# Editing a minibinder against a Bacillaceae thioredoxin-related protein

Target sequence: MRKKLLGSCLFLLFLLISACSNNEDVITKAVEELDYDVLVPSYIPAEFELEEVVFEGDLVLLSYTNADNSAYIEITQRQYASSLNTEKLLEFTETGDDPYEVIPHLSYLMVNNYVGEYKVNDNSDNISFQFIPASAEIDWHPFYWVNSVGIDEEEFQKVIKSLE

Starting minibinder: NEEDYVEFLEKLFGFNEEEAKVAYEFLKDDDELYEIFEEFLKEIQNGDDESEAKKEIRKIFRRMYRSDDGTDMNEIIYEVRERLIEINAQ

In silico complex, binder last:
Amino acid sequence: MRKKLLGSCLFLLFLLISACSNNEDVITKAVEELDYDVLVPSYIPAEFELEEVVFEGDLVLLSYTNADNSAYIEITQRQYASSLNTEKLLEFTETGDDPYEVIPHLSYLMVNNYVGEYKVNDNSDNISFQFIPASAEIDWHPFYWVNSVGIDEEEFQKVIKSLE
Amino acid sequence: NEEDYVEFLEKLFGFNEEEAKVAYEFLKDDDELYEIFEEFLKEIQNGDDESEAKKEIRKIFRRMYRSDDGTDMNEIIYEVRERLIEINAQ
């Protein structure tokens, strides 16, 4: 992992420099090339600006940060990797059965046409929503991950509700 | 030590304490991840500021998730969550 991680990181940085001219061009290319719906928030708290857009393979990453880099919102999207139990999430959309009901600060949540795992971690000032389309096929679906540090729950909810 | 590594896992994967302890049980023997942890400690040794630790964790996460290891990170998160469900279901 040491050699692979360092080597991969160097190649990714090189490809980013070579491939990107500006953030909107990268998003447009990703939308054209990828088979899943690339999501972009229409709401971001005013103190944040889009810092970076990454498109590599099936991965799209949107990174927003405040002026001193003390807070951030990252939106990660991919087709071929998921941390979620898709069957349980889809079952939740029909039954409301949440297997995390007894685990504090972790729950299933539906937002718009998406269903996922919602987590608030006060120790790290972190809020996370990992989700899939509520219409997902068990065998084939995108995976989305909105992760933040330094914003409150109300602002986080506005961001995820604004994804299109 | 174990406590510091558990805290590192909390920060890297966004785990709460219970999740990170579960993850520790199957990650404690992963030499590659442990070396990343040691590098993290060295990078923050002169900064006691939690803000510096958050910045360094963000760099590590992005490096790992953008590489071929990104699939492995999602699989770790999935396995931890499944084990938590089993533990709480008794």
């Amino acid at each position: 992992m040491r050699k692979k991680l360092l080597g991969s990181c160097l190649f990714l940085l090189f490809l980013l420099i070579s491939a990107c001219s500006n953030n909107e061009d990268v998003i447009t290319k990703a939308v054209e090339e990828l088979d899943y719906d690339v999501l972009v928030p229409s709401y971001i708290p005013a103190e944040f600006e889009l810092e970076e857009v990454v498109f590599e393979g099936d991965l799209v990453l949107l990174s927003y940060t405040n002026a001193d880099n003390s807070a951030y919102i990252e939106i990660t999207q991919r087709q071929y990797a998921s941390s979620l139990n898709t069957e349980k999430l889809l079952e939740f959309t029909e039954t409301g059965d949440d297997p995390y009901e007894v685990i504090p600060h972790l729950s299933y949540l539906m937002v718009n046409n998406y269903v996922g795992e919602y987590k608030v971690n006060d120790n790290s000032d972190n809020i996370s929503f990992q989700f899939i389309p509520a219409s997902a096929e068990i065998d084939w679906h995108p995976f989305y991950w909105v992760n933040s540090v330094g914003i409150d729950e109300e602002e986080f909810q506005k961001v995820i509700k604004s994804l299109e | 030590n174990e406590e510091d590594y558990v805290e590192f896992l909390e920060k890297l994967f966004g785990f709460n304490e219970e999740e990170a302890k579960v993850a520790y049980e199957f990650l404690k023997d992963d030499d590659e991840l442990y070396e990343i942890f040691e590098e993290f400690l060295k990078e923050i040794q002169n900064g006691d500021d939690e803000s510096e630790a958050k910045k360094e964790i963000r760099k590590i996460f992005r490096r790992m998730y953008r590489s071929d290891d990104g699939t492995d990170m999602n699989e770790i998160i999935y396995e931890v969550r499944e084990r938590l469900i089993e533990i709480n279901a008794q």

All structures and outcomes here come from computational prediction, not from experiment.

## Helix 4 and the target's strands

Problem: The binder's Arg66 lies against target Val54 and Leu59 and forms a salt bridge with Glu56. Does Arg66Lys improve predicted binding?

Solution: No, predicted binding stays about the same. Lysine gives up the two hydrophobic contacts but keeps the salt bridge, so either positive side chain seems adequate. The starting design remains the parent, the best design so far.

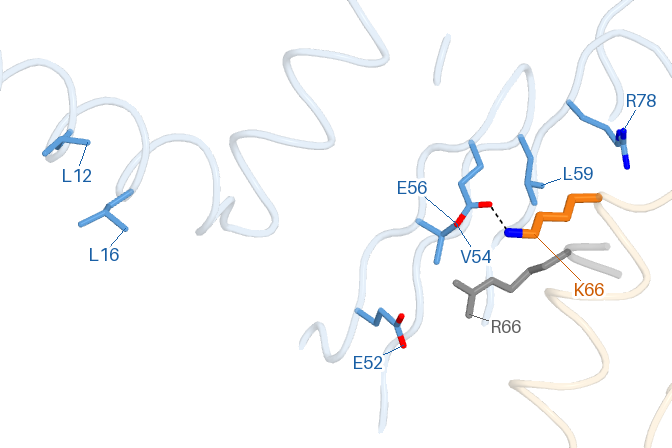
Arg66Lys near target Val54, Glu56 and Leu59, with the old side chain gray, the new one orange and target residues blue. Here and below, any dashes link polar atoms that lie close in one sampled model; the text follows the consensus of the predictions, so the two can differ.

Problem: The binder's Met64 makes no lasting contact with the target. Should we expect Met64Asn to boost binding?

Solution: No, expect a steep decline, and the edit is dropped. The variant has no reliably placed complex, so contacts cannot explain this. Methionine may support the binder's fold, whereas asparagine is polar and suits helices poorly.

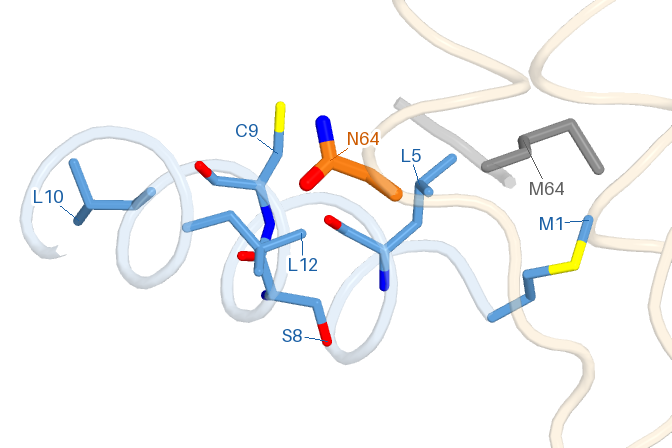
Met64Asn, superimposed on the parent's pose, near target Leu5, Ser8, Cys9 and Leu12.

Problem: Next door, the binder's Arg63 also has no consistent target partner. Can the Arg63Trp variant out-bind the parent in the prediction?

Solution: No, it falls short and is set aside. Its position on the target is uncertain. Trading a flexible charge for a bulky ring might disturb the helix's surroundings, but that is conjecture.

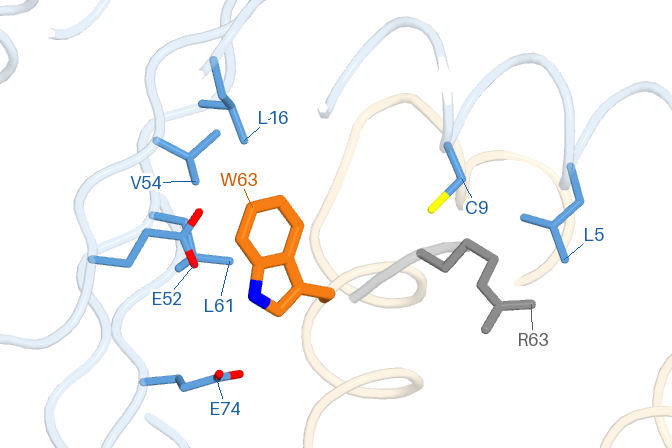
Arg63Trp, overlaid on the parent's pose, near target Glu52, Val54, Leu61 and Glu74.

## Helices 5 and 2

Problem: The binder's Ile77 rests on target Ser83 and Trp145. How does Ile77Val affect the modelled bound state?

Solution: It is essentially unaltered, and Ile77 stays. Valine, one carbon shorter, keeps Ser83 but no longer reaches Trp145, suggesting that this particular contact adds little.

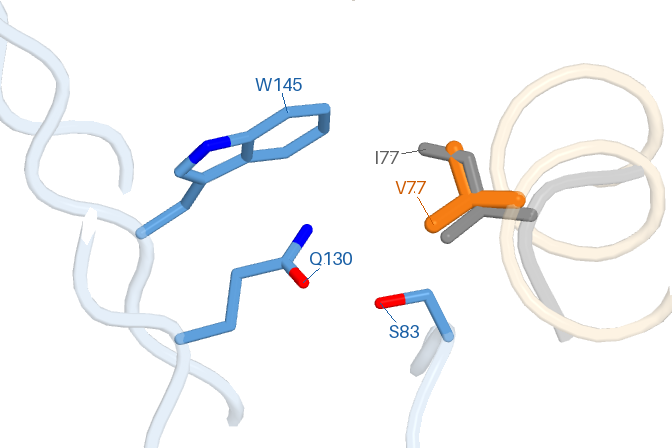
Ile77Val beside target Ser83, Gln130 and Trp145.

Problem: In helix 2, the binder's Glu18 just grazes target Ile103. Does Glu18Tyr strengthen predicted binding?

Solution: No, the variant is predicted to bind worse and is discarded. A ring might seem a good partner for isoleucine, but no dependable binding arrangement emerges, leaving the cause unclear.

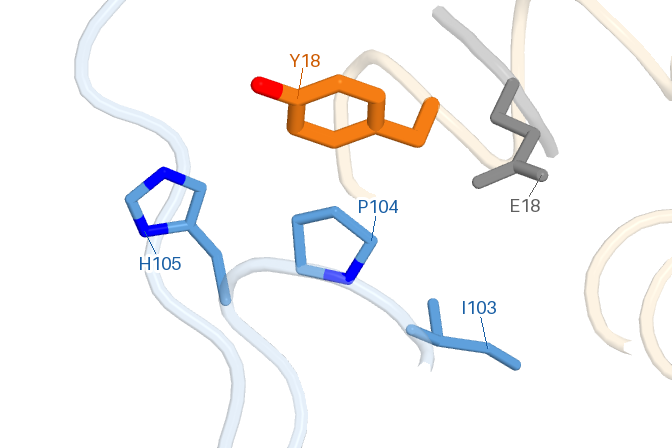
Glu18Tyr near target Ile103, Pro104 and His105.

Problem: The binder's Ile85 sits against target Pro99 and Tyr100. Is a gain in binding expected from Ile85Val?

Solution: No, expect no real change, so the parent stands. Valine retains Tyr100 and loses Pro99. A small hydrophobic group against the tyrosine is apparently enough.

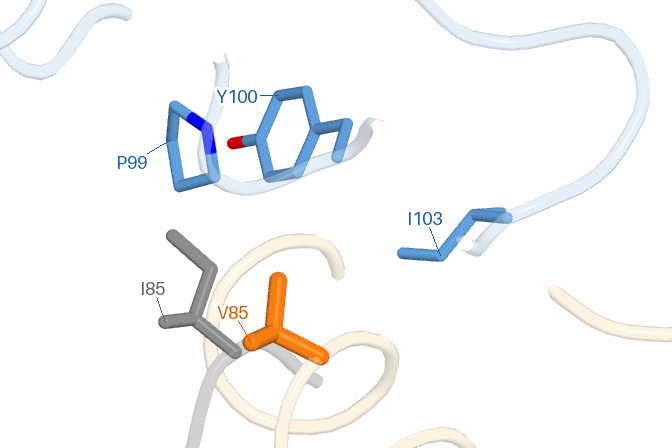
Ile85Val with target Pro99, Tyr100 and Ile103.

Problem: The binder's Asn74 lies along the target loop of Ala81, Ser82 and Ser83. Can Asn74Tyr beat the parent's predicted binding?

Solution: Yes, it can, and it becomes the parent. Tyrosine keeps those contacts, extends to target Phe143 and Arg78, and hydrogen-bonds to the arginine. Elsewhere, binder Tyr65 gains a hydrogen bond to target Thr76, while binder Arg66 loses its salt bridge. The large ring probably helps by covering surface that asparagine cannot reach.

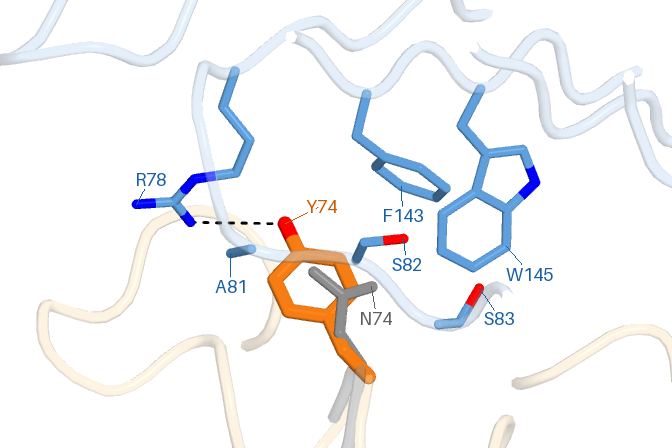
Asn74Tyr among target Arg78, Ala81, Ser82, Ser83 and Phe143.

## The loop after helix 1, and helices 4 and 5

Problem: The binder's Phe15 hydrogen-bonds through its backbone to target Asn121. What does Phe15Asn do to the modelled bound state?

Solution: It is strongly destabilised, with no trustworthy placement of the binder, and Phe15 stays. Asparagine offers the same backbone groups, so the likelier explanation is that the phenyl ring holds the binder's loop in shape.

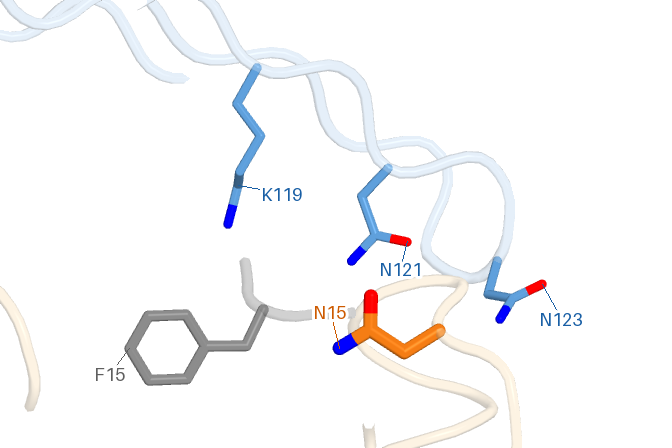
Phe15Asn, superimposed on the parent's pose, near target Lys119, Asn121 and Asn123.

Problem: The binder's Tyr65 contacts target Leu59, Thr76, Arg78 and Trp145, with a hydrogen bond to Thr76 and a backbone one to Arg78. Does Tyr65Phe raise predicted affinity?

Solution: No, predicted affinity holds about level, and the parent is unchanged. Phenylalanine keeps Trp145 and the backbone bond. Lacking a hydroxyl, it loses the Thr76 bond, and binder Tyr74 loses its bond to target Arg78. Neither appears essential.

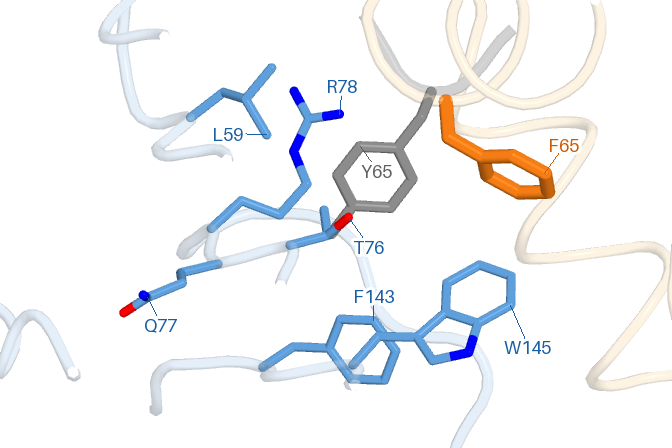
Tyr65Phe beside target Leu59, Thr76, Arg78 and Trp145.

Problem: The binder's Lys55 brushes target Asp68 and Asn69, and its Leu84 lightly meets target Ile103 and Leu106. Should we expect tighter binding from Lys55Asn+Leu84Met?

Solution: No, expect a decline, and neither edit is kept. Asn55 has no persistent partner, although Met84 settles against Ile103 and binder Arg66 regains its salt bridge. Removing a positive charge near Asp68 may be the cost, but the two edits cannot be separated.

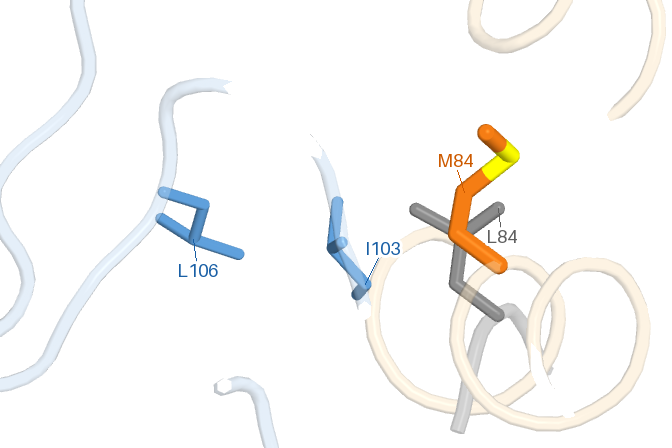
Leu84Met next to target Ile103 and Leu106.

Problem: The binder's Tyr65 still spans target Leu59, Thr76, Arg78 and Trp145. Can Tyr65Gln out-bind the parent in the model?

Solution: Yes, it can, and the edit is carried forward. Glutamine gives up the ring's packing but keeps the hydrogen bonds to Thr76 and Arg78. Neighbouring contacts rearrange: binder Arg66 recovers target Glu56, binder Arg58 trades bonds to target Glu51 and Ser63 for one to Tyr72, and binder Arg62 loses its bond to Ser63. Since phenylalanine only ties with tyrosine, a slimmer polar side chain may fit here better than either ring.

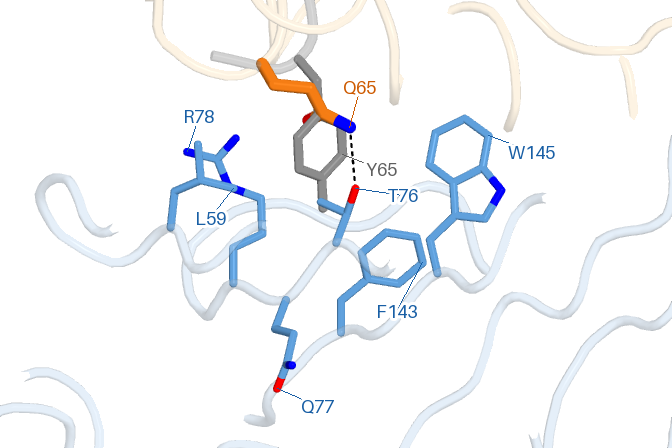
Tyr65Gln beside target Leu59, Thr76, Arg78 and Trp145.

## Helix 5 and the margins of the interface

Problem: The binder's Arg81 touches target Tyr100 and Leu106, forms a salt bridge with Glu117 and hydrogen-bonds to Gln130, close to the like-charged Lys119. Binder Asn88 rests on target Ile103. How does Arg81Lys+Asn88Tyr affect the modelled complex?

Solution: It is stabilised, and both edits join the parent. Lys81 keeps Tyr100, Glu117 and Gln130, adds a hydrogen bond to the Ser83 backbone and no longer crowds Lys119. Tyr88 spreads over target Val102, Ile103 and Pro104. Binder residues 13, 15 and 82 each lose a hydrogen bond. Reduced repulsion, broader hydrophobic packing or both could outweigh those losses.

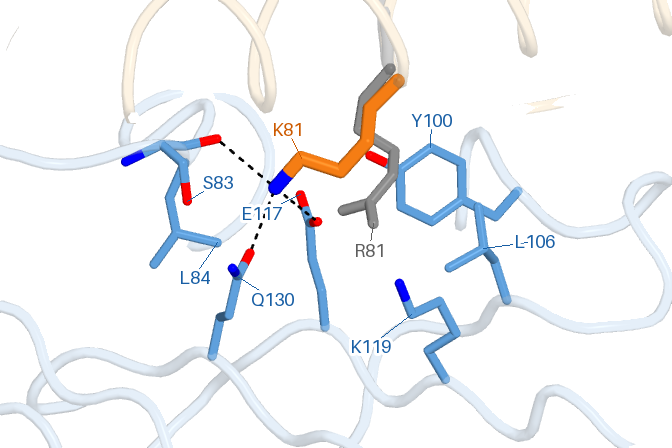
Arg81Lys among target Ser83, Tyr100, Glu117, Lys119 and Gln130.

Problem: The binder's Lys55 now makes only glancing contact with target Asn69. Does Lys55Glu improve predicted binding?

Solution: No, predicted binding is far worse, and lysine stays. Glu55 finds no stable partner, the binder shifts, and its Ser51 loses a hydrogen bond to the backbone of target Asp68. Repulsion from this acidic region is plausible, and a preference for positive charge would also fit the earlier variant containing Asn55.

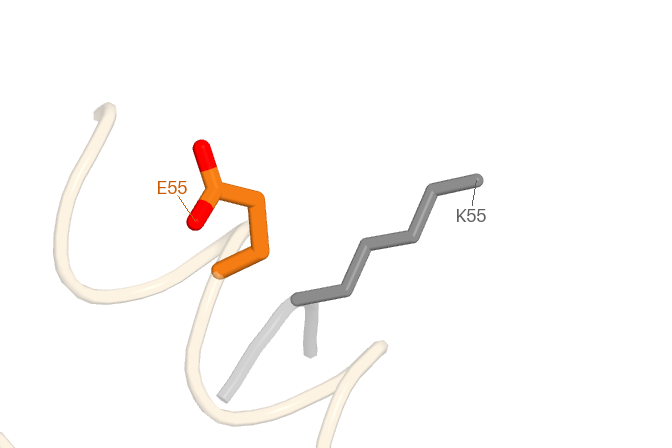
Lys55Glu with the two binders superimposed and no target residue near enough to draw.

Problem: The binder's Phe13 skims target Lys119 and Trp145, while its Asp69 has no regular target contact. Should we expect Phe13Leu+Asp69Val to boost binding?

Solution: Yes, a boost is predicted, and this variant becomes the parent. Leu13 makes the same faint contacts and Val69 gains none, so the contacts do not explain it. Removing a negative charge may help against an acidic target, but neither edit is tested alone.

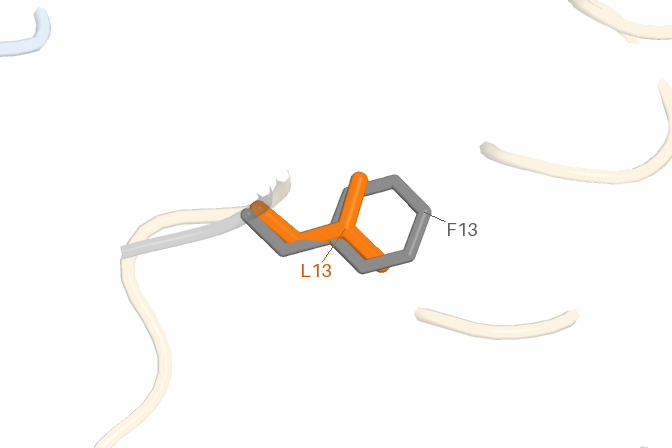
Phe13Leu, with no target residue close enough to show.

Problem: The binder's Met73 only just reaches target Trp145. Can Met73Ile surpass the parent's predicted binding?

Solution: No, it falls far short and is dropped. Isoleucine loses that contact and the binder moves, breaking hydrogen bonds from its Gly14 to target Asn121 and from its Asn16 and Glu19 to target His105. A rigid, branched side chain may upset packing that flexible methionine accommodates.

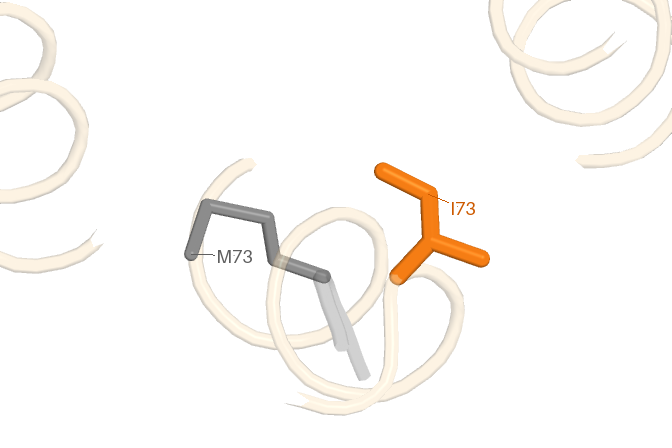
Met73Ile with the two binders overlaid and no target residue within drawing range.

## What this target wants from a binder

The best design carries Phe13Leu+Tyr65Gln+Asp69Val+Asn74Tyr+Arg81Lys+Asn88Tyr. It is predicted to bind far better than the start, with a confidently modelled interface.

Final sequence: NEEDYVEFLEKLLGFNEEEAKVAYEFLKDDDELYEIFEEFLKEIQNGDDESEAKKEIRKIFRRMQRSDVGTDMYEIIYEVKERLIEIYAQ

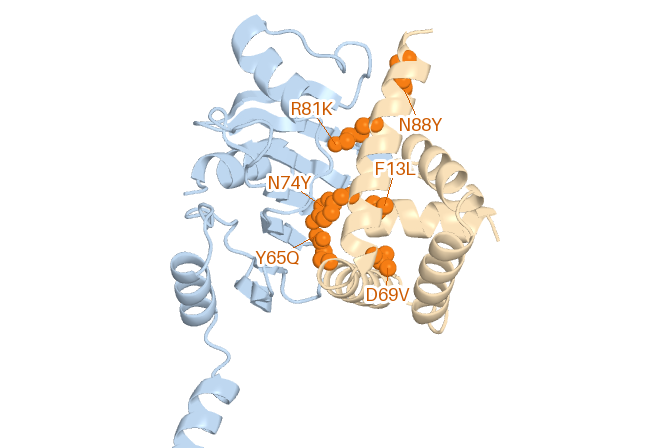
The final complex, with the target pale blue, the binder pale orange and side chains that differ from the start as orange spheres.

On binder helix 4, the predictions favor positive charge facing the target's acidic strands. Arg58 and Arg62, never edited, pair with target Glu74, and Arg62 also with Glu52. Either arginine or lysine at 66 serves target Glu56. Glutamine is preferred to a ring at 65, facing target Thr76 and Arg78, while binder Phe61 covers target Trp145.

On helix 5, they favor tyrosine at 74, reaching target Arg78 and Phe143, and accept isoleucine or valine at 77 or 85. Lys81, by target Glu117, and Tyr88, over target Val102 to Pro104, are supported only as a pair, as are Leu13 and Val69. Binder Gly14, Asn16 and Glu19 add polar links to target Lys119, Asn121 and His105.

The predictions disfavor glutamate at binder position 55, bulky rings at 18 and 63, asparagine at 15 or 64, and isoleucine at 73. These side chains replace ones that make little direct contact with the target, so sparse contact does not mean a position is free to change.